User: Which surface of this gammaproteobacterial toxin does the antibody Fv cover?
Target: MRFNVSREALEDLRAIGRYTQKIWGAAQRRKYLNGLDERFRFLATNPLISPLRAEFSPPVRIHHHDSHLIVYLVEDTHITIIRVLHGSMDIEAHLDN
Starting Fv: VH: DVQLQESGPSLVKPSQTLSLTCSVTGDSFSSKVWSWIRKFPGNRLEYMGYVASKGITFYNPSLKSRISITRDTSKNQYYLDLNSVTTEDTATYYCANELLDYWGQGTLVTVSA VL: DIVLTQSPATLSVTPGNSVSLSCRASQSIYKNLHWYQQKSHESPRLLIKYASKLVSGIPSRFRGRGRGTRFRLSINSVETEDFGMYFCQQSEEYPLTFGGGTKLEIK

Structure prediction before any mutation:
């Protein structure tokens, strides 16, 4: 199964990249973003590893990775990465729009 | 709304395979996750596992290779097989949907010589 | 596995009084905690989902609260139909797990 990245998730990744580079430099930025990409590929091959969160509309699955939460949808032929949120963030506030 | 109903034998001998059927009505079966749960004497509940579309499964590690959960979409049924049972597998067995908001009535299976 | 510890194991109450049941998780489960009632010879009945959301058809005297590792179920003005077992269940990760239960019984 493959993965897509939503527009909102791309903005989340850009923000993570800017913050990581500012605080830790370009090498750590690359390492951390590569780690996220590897985790997205893992989720694409193991899409049901996290339970469904039906409290959201549409229902999503949430996977913890390091200091971030990966919010994703399971679709027929792929998964879609919806958001990548910091673990301290209020998930409901960032998913309600 | 979903209705689930367990069926199968109420008595199984040690070392045999416990086999149960869950019949699902009132919802689309094909795109869902379907679970088995059991309740032991003394009120302990154990999540056994699920089966999903394309035969994707999860099995509780506590059951290791003894468990198999399968499905037949054309019959709107899914199945539990638990191999090499002992008296410790005596429990009430429930089928349930993914969110565990719909449960079958439960079926007591006694493992006894 | 995430361990859910319920207390007390048994709670005796006179109808009309209020009670509170506790569930503690071995790690943060955010709001992924659900409450069930089970009476003798019946299937579990979902009362509260996601810590605090009352299920349609459940009386408003039931209220859930909490997040993280500490959760409570309150029943205001207990009625005779409320006696039975109460279980918490987490959906943060597989295997899904249940608490050991609280028996609510008439005093």
């Amino acid at each position: 199964m493959r993965f897509n990245v939503s527009r909102e998730a791309l903005e989340d990744l850009r923000a993570i990249g800017r913050y990581t580079q500012k605080i830790w430099g370009a090498a750590q930025r690359r390492k951390y973003l590569n780690g996220l990409d590897e985790r997205f590929r893992f989720l694409a091959t193991n899409p049901l590893i996290s339970p469904l969160r039906a409290e959201f509309s549409p229902p999503v699955r949430i996977h913890h990775h390091d200091s971030h939460l990966i919010v994703y949808l399971v679709e027929d032929t792929h998964i879609t990465i919806i958001r990548v949120l910091h673990g301290s963030m209020d998930i409901e506030a960032h998913l309600d729009n | 709304d979903v209705q689930l109903q367990e069926s199968g034998p109420s008595l199984v001998k040690p070392s045999q395979t416990l086999s149960l059927t869950c019949s699902v009505t009132g919802d689309s079966f094909s795109s869902k996750v379907w679970s088995w749960i059991r309740k032991f004497p003394g009120n302990r509940l154990e999540y056994m596992g699920y089966v999903a579309s394309k035969g994707i499964t999860f099995y509780n590690p506590s059951l290791k290779s003894r468990i198999s959960i399968t499905r037949d979409t054309s019959k709107n049924q899914y199945y539990l097989d638990l191999n090499s049972v002992t008296t410790e597998d005596t429990a009430t067995y429930y089928c349930a949907n993914e969110l565990l908001d719909y449960w079958g009535q439960g079926t007591l299976v006694t493992v006894s010589a | 596995d995430i361990v859910l510890t319920q207390s007390p194991a048994t709670l005796s109450v006179t109808p009309g009084n209020s009670v509170s049941l506790s569930c503690r998780a071995s790690q943060s489960i955010y709001k992924n905690l659900h409450w069930y009632q089970q009476k003798s010879h019946e299937s579990p009945r979902l009362l509260i989902k996601y810590a605090s959301k009352l299920v349609s058809g459940i009386p408003s005297r039931f209220r859930g609260r909490g997040r993280g590792t500490r959760f409570r179920l309150s029943i205001n003005s207990v009625e005779t139909e409320d006696f039975g077992m109460y279980f918490c269940q987490q959906s943060e990760e597989y295997p899904l797990t249940f608490g050991g239960g609280t028996k609510l019984e008439i005093k």

Expert: Mainly a loop running from target L48 to E55, plus strand residues R61 and H64. Binder residues are marked VH or VL and numbered sequentially along each chain. All structures and outcomes here are predictions, with no measurements behind them.

User: VL N32 hydrogen-bonds to target R53, while VL Y50 bonds to the target's A54 backbone and touches E55. Would a variant with VL N32L and Y50W improve our hit?

Expert: Yes, a predicted improvement, and it becomes the current lead. Both bonds disappear, but VL L32 rests against target R53, VL W50 covers target A54 and E55, and VL Y30 gains a hydrogen bond to target E92. Broader packing may help, though neither replacement can be credited alone.

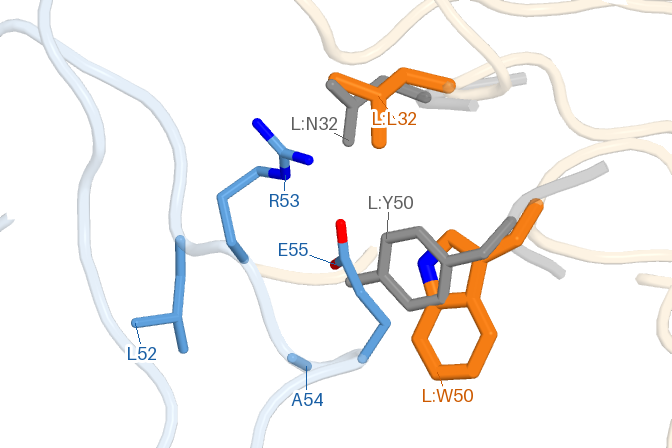
VL N32L and Y50W, with old side chains gray, new ones orange, and target L52, R53, A54 and E55 blue. Here and below, any dashes link polar atoms that lie close in one sampled model; the description keeps to bonds found in a majority of the models.

User: VH I56 lies against target L48. What does I56P do to the strength of the complex?

Expert: It weakens it greatly in the model. Proline only grazes target T45 and N46, while VH V33 meets target L48. Lost packing or a constrained backbone may be responsible.

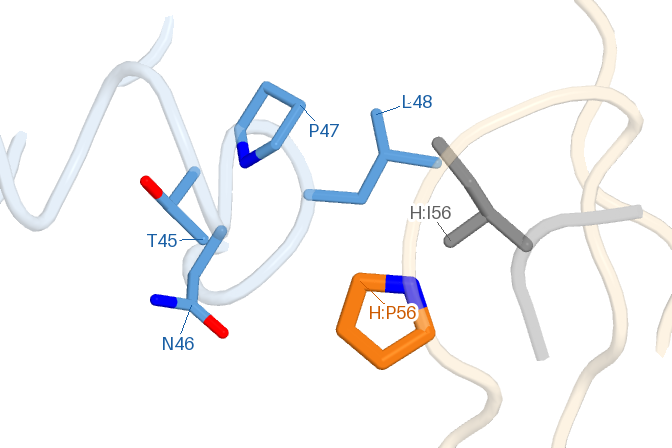
VH I56P with target T45 through L48.

User: VH Y50 touches target L48 and hydrogen-bonds to its backbone. Is binding up, down or flat after Y50L?

Expert: Predicted flat, so the current lead stays. Leucine still contacts target L48, now joined by VL Y94, and VH I56 reaches target P47. The hydrogen bond seems dispensable if nonpolar contact remains.

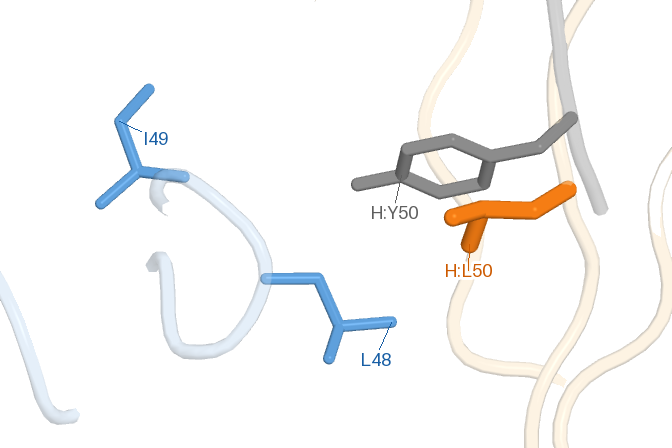
VH Y50L with target L48 and I49.

User: VH L99 sits against target L52 and A54. Would binding get stronger with L99R?

Expert: No, it is expected to weaken sharply, and no reliable bound arrangement emerges. A long, charged side chain probably suits this nonpolar patch poorly.

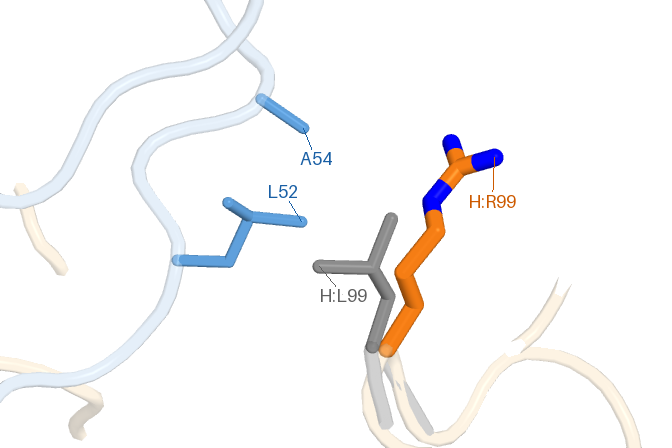
VH L99R overlaid on the earlier pose, with target L52 and A54.

User: VL K31 forms a salt bridge with target E92. Does K31Y leave affinity unchanged?

Expert: No, predicted affinity increases, making this the current lead. Tyrosine hydrogen-bonds to target R53 and E55 and leans on the latter. Engaging the central loop apparently outweighs losing both the salt bridge and the VL Y30 bond to target E92.

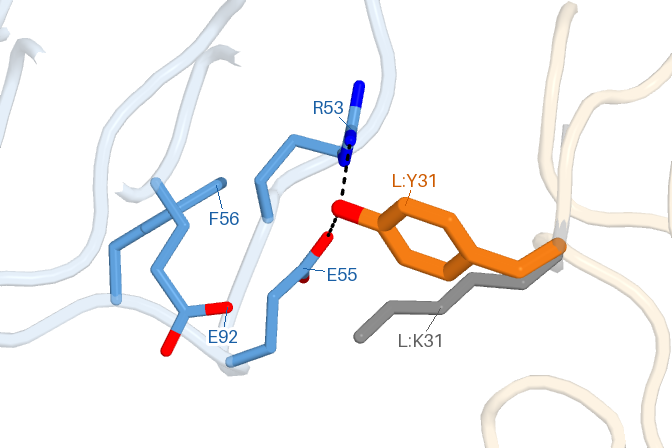
VL K31Y with target R53, E55, F56 and E92.

User: VH E98 pairs with target R61 and touches L52, while VH L99 meets target L52 and A54. Does E98R with L99K improve recognition?

Expert: No, computed recognition is far worse, with no dependable placement on the target. Repulsion from target R61 and charge on the nonpolar patch could both contribute.

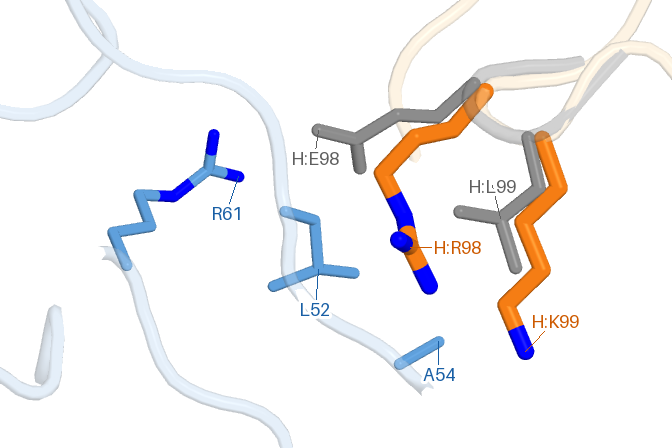
VH E98R and L99K overlaid on the earlier pose, with target L52, A54 and R61.

User: VL Y94 lies along target I49, S50 and P51. Would switching to the Y94K variant be an improvement?

Expert: No, a large predicted setback, leaving the binding geometry uncertain. Flexible, charged lysine is probably a poor substitute for a broad ring against proline.

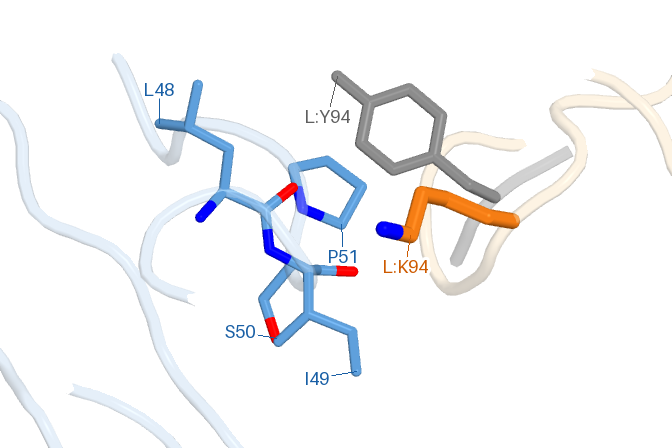
VL Y94K overlaid on the earlier pose, with target L48 through P51.

User: VL W50 covers target A54 and E55, and VL Y94 spans target I49 to P51. What do W50Y and Y94T together do to the complex?

Expert: They weaken it severely in the prediction. VL Y50 keeps only target E55. VL T94 hydrogen-bonds to the target's I49 backbone and, along with VL L96, touches target P51. Both replacements shrink the side chain, so lost packing at either site could matter.

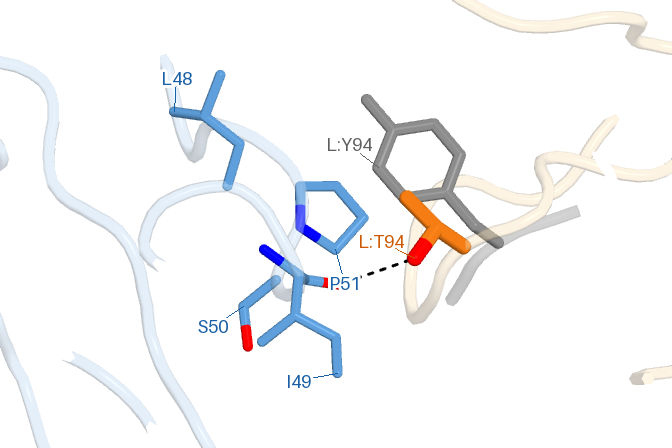
VL Y94T with target L48 through P51.

User: VH Y50 holds target L48 through packing and a backbone hydrogen bond. Up, down or flat after Y50E?

Expert: Far down, as modelled, with no trustworthy docking. Since leucine is tolerated here, the likely problem is putting charge beside target L48.

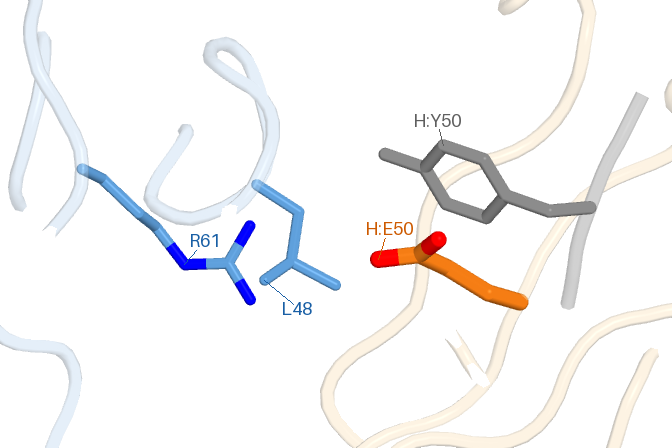
VH Y50E with target L48 and R61.

User: If the binder carried VH L99S, replacing the leucine against target L52 and A54, would it bind more strongly?

Expert: No, predicted binding weakens instead. Serine makes no consistent target contact and is probably too small and polar to cover that patch.

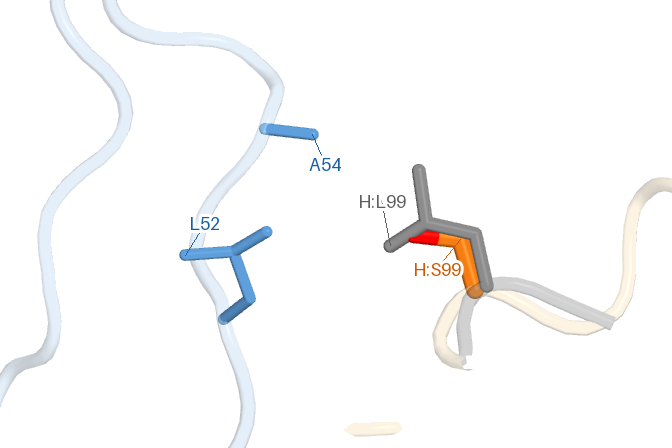
VH L99S with target L52 and A54.

User: VH I56 touches target L48, and VL Y31 bonds to target R53 and E55. Does VH I56N with VL Y31K leave affinity intact?

Expert: No, computed affinity drops. Asparagine still meets target L48, while VL K31 and Y30 return to target E92. Undoing the favorable tyrosine replacement could explain the loss, so asparagine's own effect is unclear.

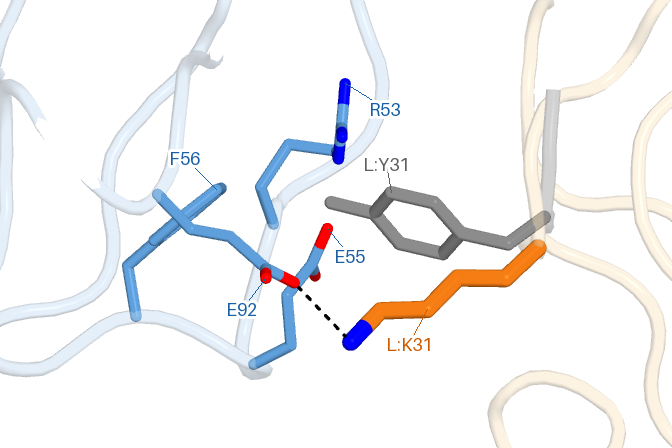
VL Y31K with target R53, E55, F56 and E92.

User: VH A52 only brushes target L48. Does A52G confer improved recognition?

Expert: Yes, predicted recognition improves, and this variant becomes the current lead. Glycine hardly contacts that leucine either, so its own contacts don't explain the gain. Removing the methyl may let neighbors settle closer: VH V33, K54 and I56 gain contacts with target L48, M1 and P47, respectively.

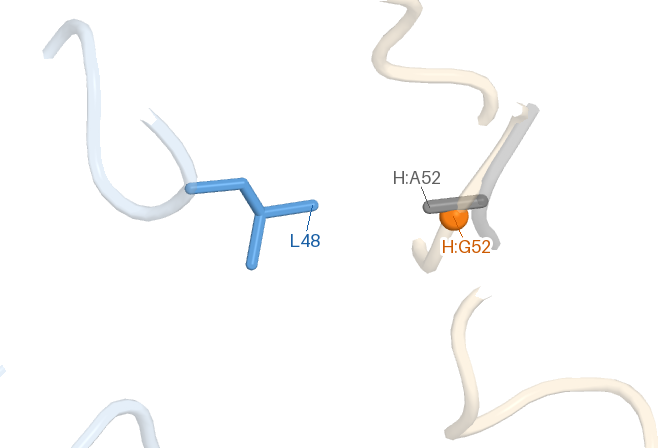
VH A52G with target L48.

User: VL Y31 bonds to target R53 and E55, and VL Y94 rests on target S50 and P51. Would Y31W with Y94A improve on the current lead?

Expert: No, a major setback in the model. Tryptophan keeps target E55 but loses the R53 bond, and alanine retains only target P51. VH K54 also leaves target M1. New contacts, including a salt bridge from VL E92 to target R53, apparently cannot compensate. Either replacement could be responsible.

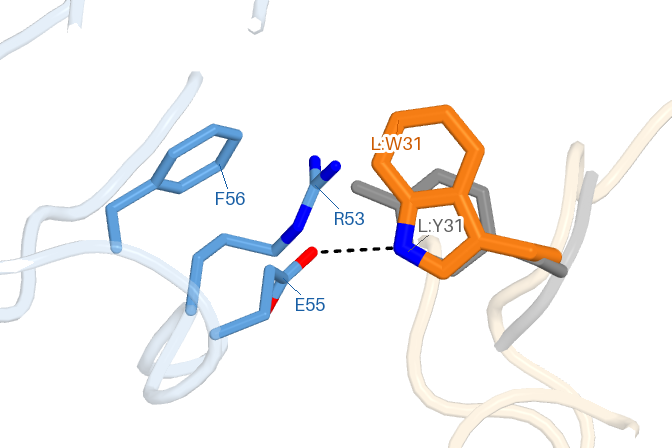
VL Y31W with target R53, E55 and F56.

User: VL S91 skims target P51. What does S91K do to the strength of the complex?

Expert: It is predicted to weaken it. Lysine only grazes target P51 and L52, so the contacts offer little explanation, though crowding or an unpaired charge is possible.

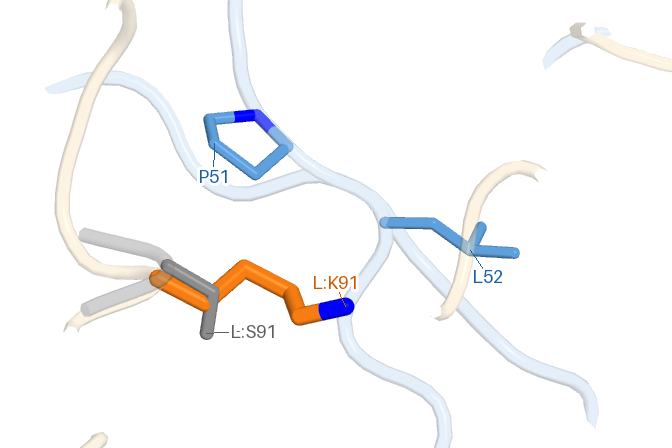
VL S91K with target P51 and L52.

User: VH E98 contacts target L52 and forms a salt bridge with R61. Up, down or flat after E98L?

Expert: Steeply down in the prediction, with no well-defined complex. Leucine cannot pair with arginine, which suggests the negative charge matters.

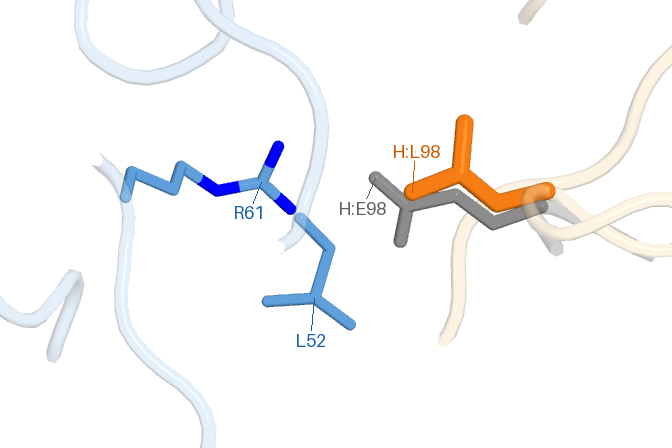
VH E98L overlaid on the earlier pose, with target L52 and R61.

User: Which design comes out best, and what does this target want?

Expert: The best carries VH A52G with VL K31Y, N32L and Y50W. It is predicted to bind far better than the start, through a confidently modelled interface that also pairs VH K54 with target D76.
Its sequence: VH: DVQLQESGPSLVKPSQTLSLTCSVTGDSFSSKVWSWIRKFPGNRLEYMGYVGSKGITFYNPSLKSRISITRDTSKNQYYLDLNSVTTEDTATYYCANELLDYWGQGTLVTVSA VL: DIVLTQSPATLSVTPGNSVSLSCRASQSIYYLLHWYQQKSHESPRLLIKWASKLVSGIPSRFRGRGRGTRFRLSINSVETEDFGMYFCQQSEEYPLTFGGGTKLEIK

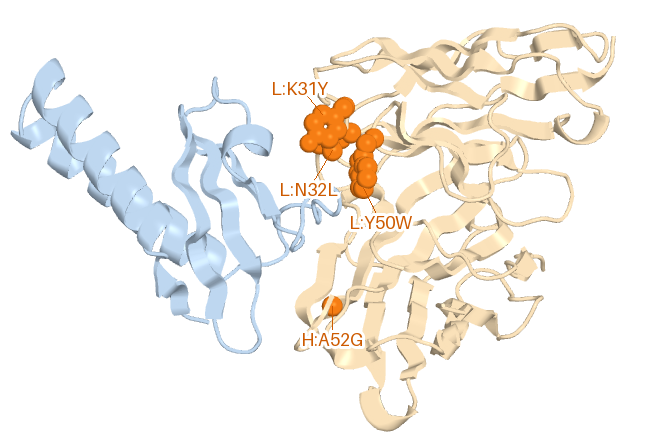
The final complex, with the target pale blue, the binder pale orange and changed side chains as orange spheres.

The predictions favor an acid at VH 98 facing target R61, leucine at VH 99 against target L52 and A54, and a large uncharged side chain at VH 50 beside target L48, supported by VH I56 and a glycine at VH 52.

They also favor aromatic rings along the loop: VL Y94 over target P51, VL Y31 bonding to target R53 and E55, and VL W50 over target A54 and E55, whose benefit is seen only together with VL L32.

They argue against positive charge at VH 99, VL 91 or VL 94, negative charge at VH 50, proline at VH 56, a small polar residue at VH 99, and removing the acid at VH 98.